# Reading a nanobody interface, side chain by side chain

Our target was an FeS cluster biogenesis domain-containing protein from Bacillota.

Target sequence: MKINITNTAKENLDKILEASGKEYFKLVPGSRSCCDIIFTLVASDKSENDKMYENDKYKFLIEEDLDGIYDKIDVDYITEGFTKGFSIVAK

Starting nanobody, numbered sequentially along the chain shown: EVQLVESGGGLVQAGGSLGLSCSASGLTVSDYDMGWYRQAPGKQREFVARIYDDGDILYADTVKGRFTISRDNAKNTVYLQMNSLKPEDTAVYYCSSGLANVIFYWGQGTLVTVSS

Folding the sequences together gives this model.
Amino acid sequence: MKINITNTAKENLDKILEASGKEYFKLVPGSRSCCDIIFTLVASDKSENDKMYENDKYKFLIEEDLDGIYDKIDVDYITEGFTKGFSIVAK
Amino acid sequence: EVQLVESGGGLVQAGGSLGLSCSASGLTVSDYDMGWYRQAPGKQREFVARIYDDGDILYADTVKGRFTISRDNAKNTVYLQMNSLKPEDTAVYYCSSGLANVIFYWGQGTLVTVSS
């Protein structure tokens, strides 16, 4: 599984690490939108059943039961429109 | 220590209404994005509604027009008013707090059952 992170998202991930006091971002699958799966990030501690993926200094967790289902996850940060904050989409 | 405690769940007939509350401690609800998610048996947890720290509100398309999120800063409480309930609204409803679409804390959940 490959996690792509935009530069805008990286800047805001740093702020979230400071605010949450946590080391990891857990990927929790949410609703489906057309052809994409939308994820929610949860600032988290690592549990034994979590698989970890690292991009740069950022550590992402996914439950073992979900590992291998998704090929690519795109992490962006949206500053305009009705949705504000991180946009996490899997294909 | 942050705690989010949901209440107001129960059994309701289709077409009915139900109000949920989320009482927060250890954080000030006006400083965070507060939200509601739900999880039906055998399904993934899904977004329902969010009230941002600046007061903007977002709903999932499936509940827009039927559900209303609000907050009372003096009581440090967030509400979800659910009207025109359908059997597909049956789920455990979770309160959440976070920032920038990142969740920091979940509540324990409250069960809502909508019977036909």

Every structure and outcome here came from computing and comparing predicted interfaces; nothing was measured.

## CDR3 and the loops beside it

We began with A100G+F104V. With these mutations, the binder was predicted to bind the target more avidly, and the variant became the working design. In CDR3, Ala100 had rested against the target's Tyr77 and Phe86, with a backbone-to-backbone hydrogen bond to the latter. Glycine gave those up and bonded through its backbone to Tyr77. At binder position 104, valine kept phenylalanine's contacts with Ile16 and Ser20 on a target helix, but exchanged Ala43 for Ala19.

The whole binder also shifted. Its Ile103 lost contact with target Thr40 and backbone bonds to Leu41 and Ala43, while its Tyr32 reached target Ala19 and its Tyr52 engaged target Lys84. Perhaps the smaller side chains allowed this new seating, although neither mutation could be credited alone.

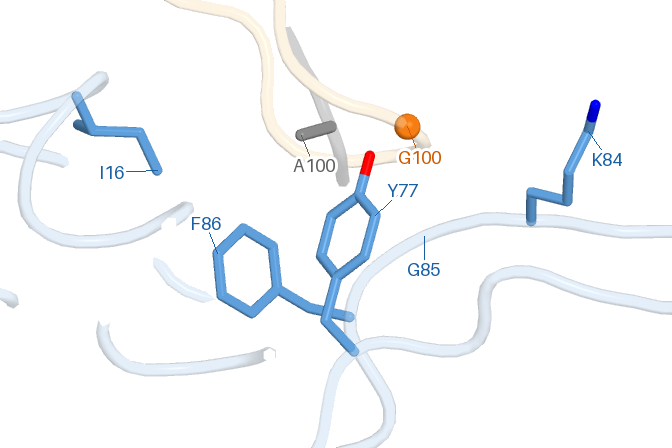
A100G near target Ile16, Tyr77 and Lys84 to Phe86, with the old side chain in gray, the new in orange and target residues in blue. Each close-up shows one of several predicted models, with close polar atoms joined by dashes; the description keeps to bonds found in a majority of the models.

Next came D54Y+G100M. Put simply, the pair was predicted to make the binder stick far less tightly, and it was not kept. In CDR2, Asp54 had formed a salt bridge with target Lys84, which neutral tyrosine could not reproduce, and methionine added bulk where Gly100 had approached target Tyr77. The variant could not be placed reliably on the target, so these explanations were inferences from the old contacts.

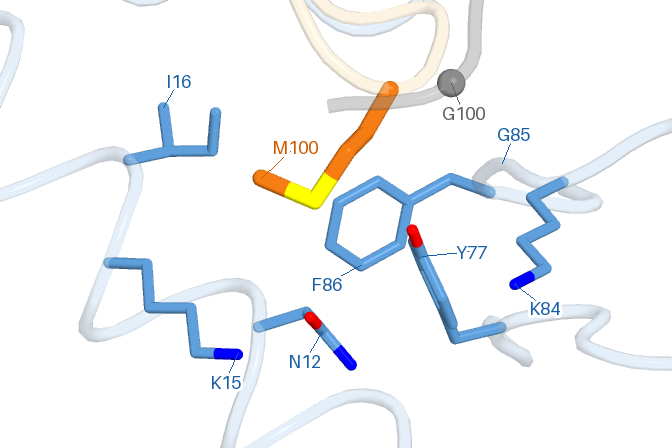
G100M among target Asn12, Lys15, Ile16, Tyr77 and Lys84 to Phe86.

As a result of Y52H+L58K, both in CDR2, predicted affinity fell sharply, and no dependable pose emerged. The binder's Tyr52 had lain against target Lys84 and hydrogen-bonded to its backbone, a reach that the shorter histidine may have lacked. Leu58 had only grazed target Phe82 and Thr83, but lysine there may have brought positive charge near Lys84.

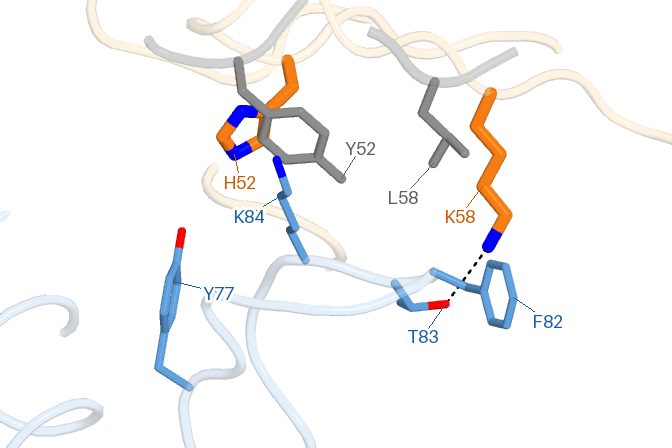
Y52H+L58K beside target Tyr77, Phe82, Thr83 and Lys84.

With N101R+V102M, back in CDR3, the binder was expected to bind far less avidly, and its position became uncertain. Asn101 had hydrogen-bonded to the backbone of target Phe86, while Val102 had nestled among the target's hydrophobic Ile16, Leu41 and Phe86. Both replacements were longer and more flexible, and either may have fitted poorly where a compact residue had sat.

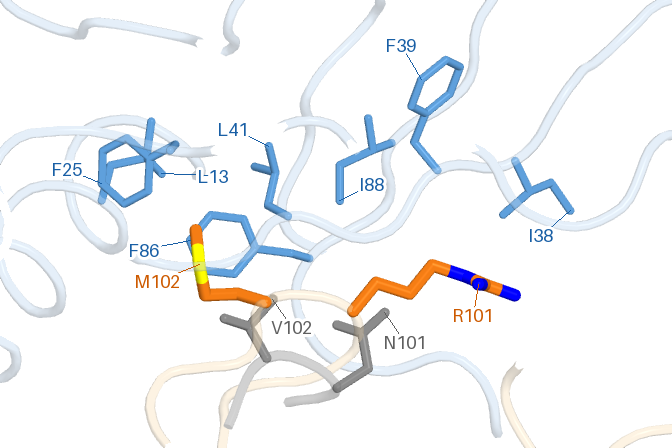
N101R+V102M with target residues including Leu13, Phe25, Leu41, Phe86 and Ile88.

What about V102S+V104S? In short, the modelled binder stuck far less tightly and found no clear seat. Between them, the two valines had covered target Ile16, Ala19, Ser20, Leu41 and Phe86. Serine offered less nonpolar surface and a hydroxyl that is costly to bury without a partner, probably a poor match for this largely greasy patch.

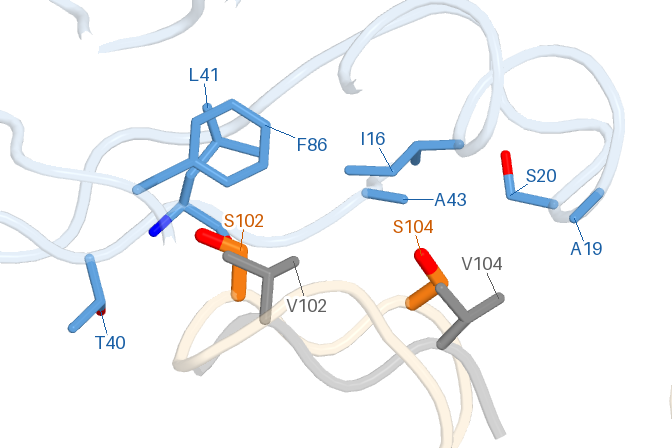
V102S+V104S with target residues including Ile16, Ala19, Ser20, Leu41 and Phe86.

D33P+Y52F resulted in a steep drop in computed affinity, leaving no trustworthy new contacts to inspect. Asp33, in CDR1, had only brushed target Tyr77, though proline could have constrained the loop's backbone. Phenylalanine at binder position 52 kept the ring but lacked the hydroxyl, the likely hydrogen-bond donor to the backbone of target Lys84.

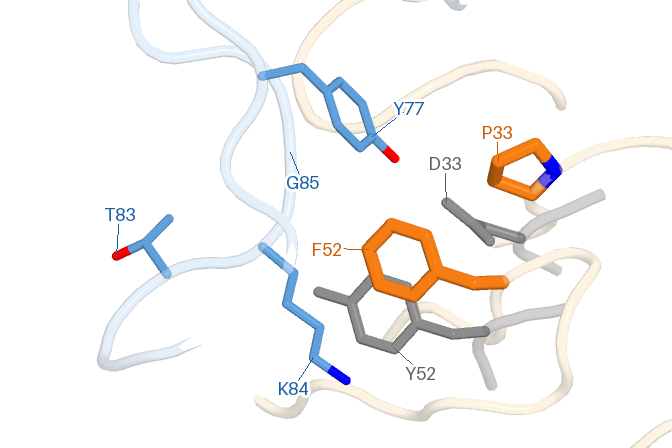
D33P+Y52F near target Tyr77, Thr83, Lys84 and Gly85.

With L99R+G100L, the prediction was for far less avid binding, in no definite orientation. Leu99, in CDR3, had leaned on Asn12, Lys15 and Ile16 of the target helix. Arginine would have brought a positive charge into that packing, beside a lysine, while leucine may have crowded the close approach of Gly100 to target Tyr77.

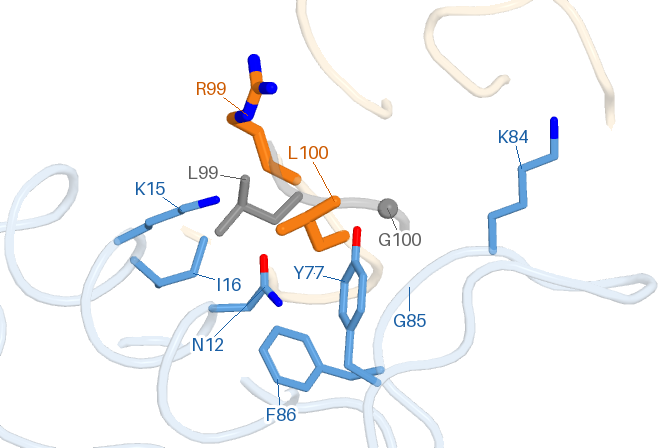
L99R+G100L among target Asn12, Lys15, Ile16, Tyr77 and Lys84 to Phe86.

Then came Y52F+L99S. Simply put, this binder was expected to stick far less tightly, and its placement was unresolved. Each mutation took something away: Tyr52 lost the hydroxyl that had probably bonded to target Lys84, and Leu99 lost most of the hydrocarbon that had met the target helix. The working design still carried only A100G+F104V.

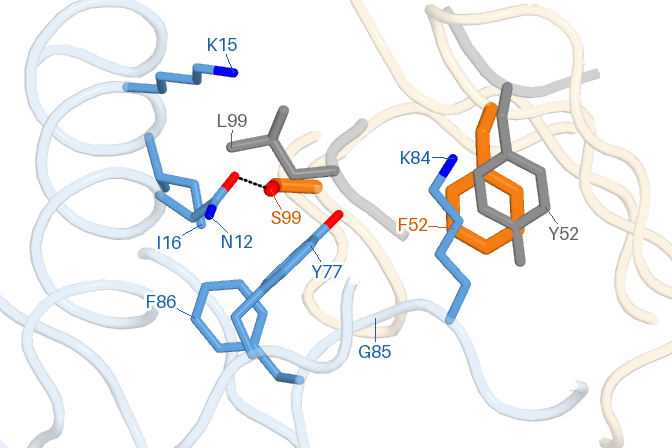
Y52F+L99S with target Asn12, Lys15, Ile16, Tyr77 and Lys84 to Phe86.

## Around the target's Lys84 loop and Ala19

As a result of D54N+D56E, predicted affinity decreased greatly, and the pose was no longer reliable. Both CDR2 aspartates had formed salt bridges with target Lys84, and Asp56 had also rested against it. Asparagine removed a charge, whereas glutamate kept one but carried it farther out. These were conservative substitutions on paper, so the site may have depended on charge, reach or both.

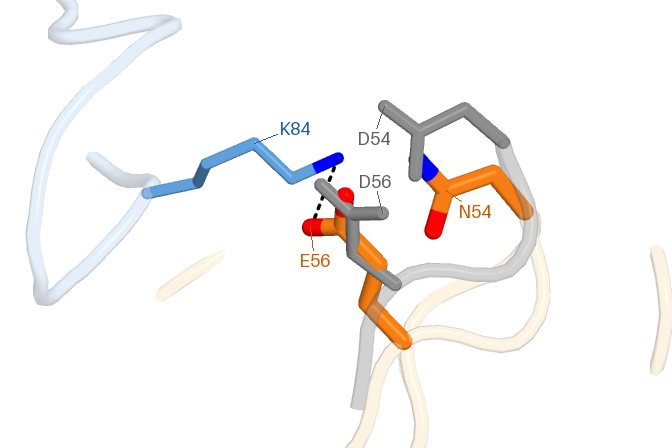
D54N+D56E beside target Lys84.

With Y52H+N101S, the binder was modelled as binding far less avidly, without a settled position. Tyr52 and Asn101 had hydrogen-bonded to the target's backbone at Lys84 and Phe86, respectively. Histidine and serine can both form such bonds, but a backbone partner has little freedom to move toward a shorter side chain, so they may have fallen short.

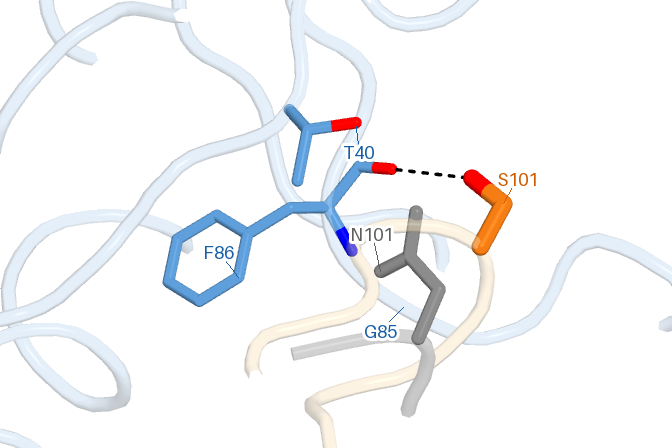
N101S near target Thr40, Gly85 and Phe86.

Y32D+D33P took us to CDR1. In plain terms, the predicted grip was far looser, and the binding geometry was uncertain. The binder's Tyr32 had lain against target Ala19, and a small, charged aspartate was presumably a poor cover for that methyl group. Proline, replacing an Asp33 that had hardly met target Tyr77, may also have reshaped the loop.

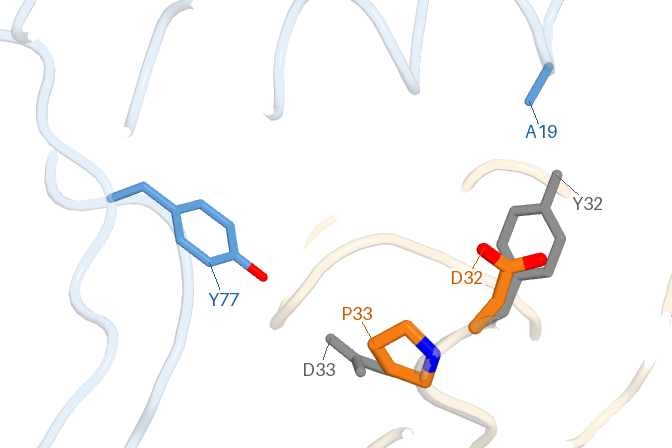
Y32D+D33P, laid onto the working design's pose, near target Ala19 and Tyr77.

Following Y52F+Y105E, computed affinity dropped steeply, with no credible arrangement of the complex. Tyr105, in CDR3, had touched target Ala19 and hydrogen-bonded to its backbone. Glutamate offered neither a ring nor a side-chain donor. Yet the binder's Tyr52 had also lost its hydroxyl near target Lys84, so the importance of Tyr105 remained open.

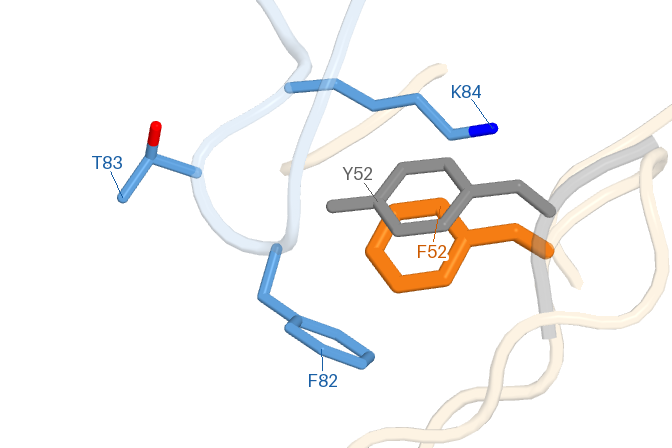
Y52F beside target Phe82, Thr83 and Lys84.

With R50Q+L99R, far less avid binding was predicted, and the new contacts could not be established. Arg50, in CDR2, had made only glancing contact with target Lys84, which told us little about glutamine there. Arginine in place of Leu99, against target Asn12, Lys15 and Ile16, was the more obvious suspect, but it was never tested alone.

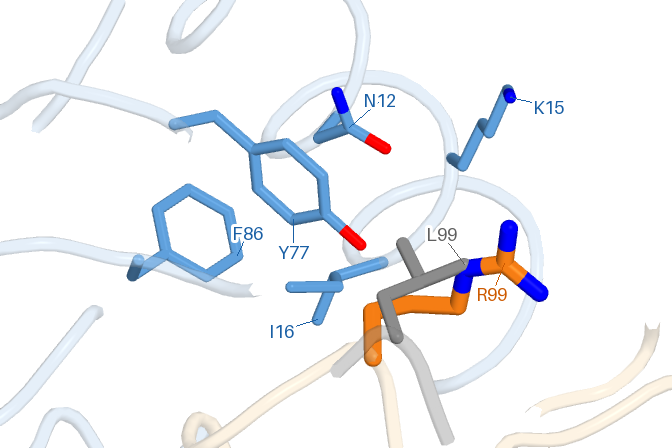
L99R among target Asn12, Lys15, Ile16, Tyr77 and Phe86.

The next variant carried D54Q+L58W. Put simply, it was expected to stick far less tightly, and it lacked a well-defined pose. Glutamine could not supply the charge with which Asp54 had paired with target Lys84. Tryptophan might have extended Leu58's faint contact with target Phe82 and Thr83, but nothing suggested that it made up the difference.

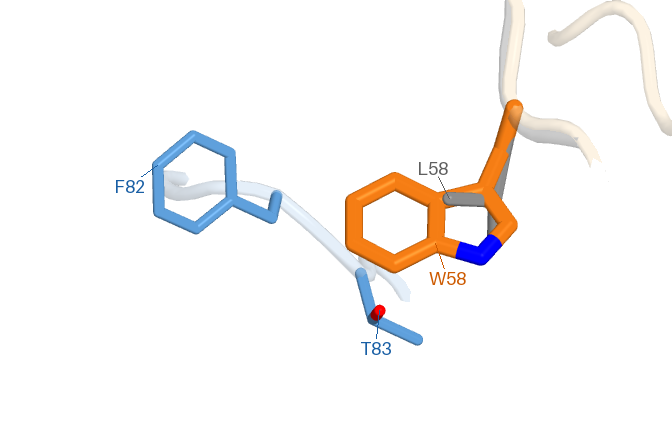
L58W, laid onto the working design's pose, beside target Phe82 and Thr83.

As a result of Y32N+L58S, modelled affinity fell a long way, and the binder's placement was in doubt. Small polar residues replaced both Tyr32, which had covered target Ala19, and Leu58, at the fringe of target Phe82 and Thr83. Lost packing was a plausible cause, consistent with the earlier variant that put aspartate at binder position 32.

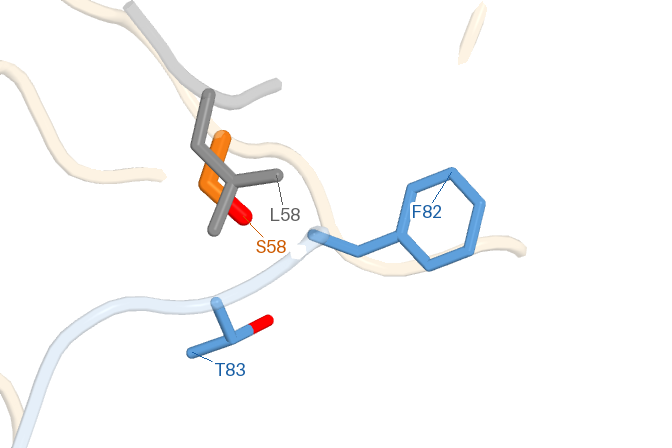
L58S near target Phe82 and Thr83.

## Around the target's Tyr77 and the nearby helix

With G100W+V104F, the binder was predicted to bind far less avidly and had no convincing pose. Phenylalanine, replacing valine against the target helix, had been accommodated at position 104 in the starting design. Suspicion therefore fell more on tryptophan, a very large residue where Gly100's backbone had bonded to target Tyr77, although phenylalanine may also have suited the shifted binder poorly.

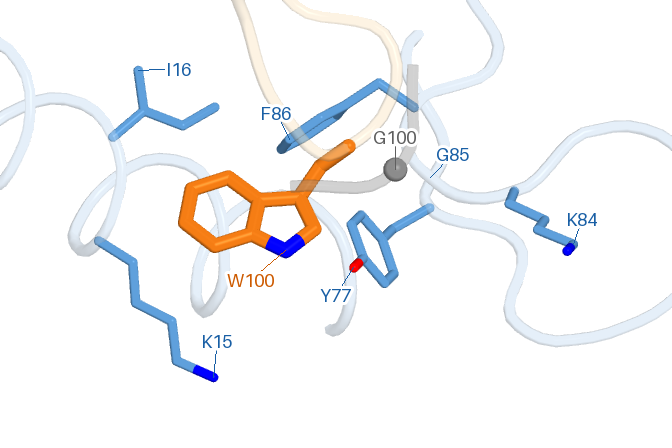
G100W among target Lys15, Ile16, Tyr77 and Lys84 to Phe86.

And L58D+G100D? In brief, the computed hold was far weaker, with the orientation undetermined. One aspartate replaced Leu58 at the edge of target Phe82 and Thr83, and the other replaced Gly100 beside target Tyr77. Stripping water from a carboxylate is expensive, and at position 100 the added bulk may have compounded that cost.

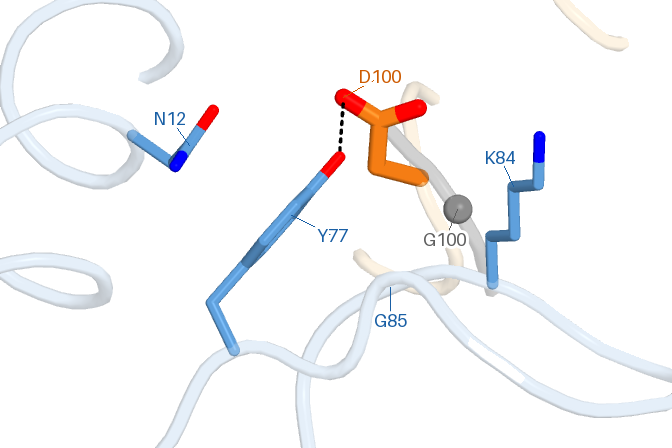
G100D near target Asn12, Tyr77, Lys84 and Gly85.

As a result of D53R+L99V, predicted affinity increased greatly, and both mutations joined A100G+F104V in the working design. Asp53, in CDR2, had had no steady partner on the target. Arginine hydrogen-bonded to target Asn12 and Tyr77 and lay against Lys15, apparently gaining enough to tolerate the nearby like charge.

Val99, meanwhile, preserved leucine's contacts with target Asn12, Lys15 and Ile16 and added Tyr77. Unlike the arginine and serine tried there, it kept the position hydrophobic. Elsewhere, the binder's Asn101 gained contact with target Gly85, while its Tyr105 stopped resting on target Ala19 but kept the backbone bond. The gain could have come from either mutation or from their fit together.

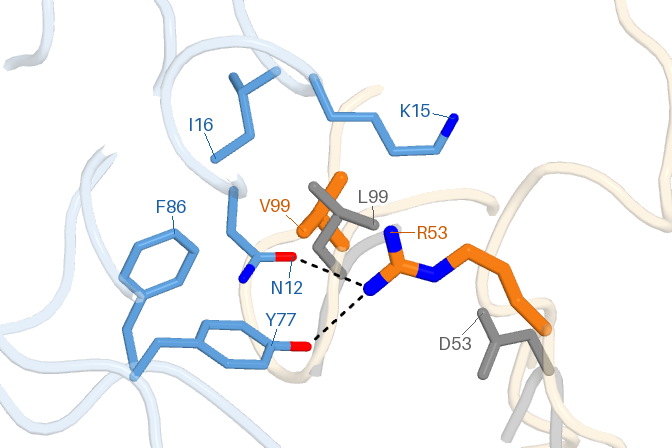
D53R+L99V among target Asn12, Lys15, Ile16, Tyr77 and Phe86.

With L58Y+G100D, the binder was expected to bind far less avidly than this new working design, and the variant, which could not be positioned with any certainty, was set aside. Leu58 had by now settled against target Thr83, where tyrosine may have been too large. Aspartate again put charge and bulk where Gly100 had bonded to target Tyr77, a likely liability, though not one tested by itself.

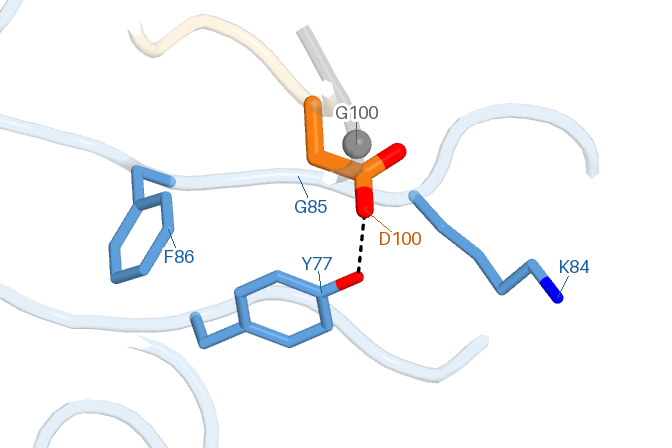
G100D beside target Tyr77, Lys84, Gly85 and Phe86.

## The interface as a whole

The best design overall carried D53R+L99V+A100G+F104V. It was predicted to bind far better than the starting nanobody, and its interface was modelled with confidence.

Final sequence: EVQLVESGGGLVQAGGSLGLSCSASGLTVSDYDMGWYRQAPGKQREFVARIYRDGDILYADTVKGRFTISRDNAKNTVYLQMNSLKPEDTAVYYCSSGVGNVIVYWGQGTLVTVSS

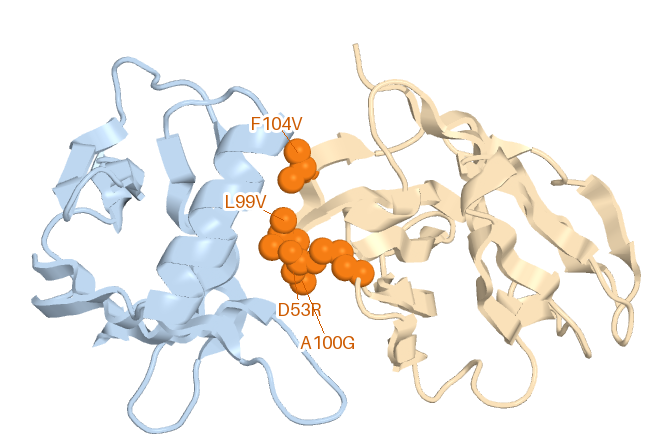
The final complex, with the target in pale blue, the binder in pale orange and side chains that differ from the start as orange spheres.

So what did this target want from a binder? Since mutations always came in pairs, each preference was an inference. In CDR3, the predictions favored compact hydrophobic side chains: Val99 against the target's helix and Tyr77, Val102 among its Ile16, Leu41 and Phe86, and Val104 on its Ala19 and Ser20. Between these, they favored Gly100, with its backbone bonded to target Tyr77, and Asn101, bonded to the backbone of target Phe86.

In CDR2, they favored a long hydrogen-bond donor, Arg53, reaching target Asn12 and Tyr77, and a cradle for target Lys84 built from Tyr52, hydroxyl intact, and the short acidic Asp54 and Asp56. Around these, the binder's Tyr32 covered target Lys15 and Ala19, its Asp31 backbone bonded to Lys15, its Tyr105 bonded to the Ala19 backbone, and its Leu58 met Thr83.

The predictions went against variants with bulk or charge at binder position 100, arginine or serine at 99, serines at 102 and 104, longer residues at 101 and 102, small polar residues at 32, or proline at 33. They also disfavored every variant that altered Tyr52, Asp54 or Asp56, even conservatively. What they favored overall was a compact, largely nonpolar CDR3 beside a CDR2 whose polar side chains had the reach and chemistry to meet their partners.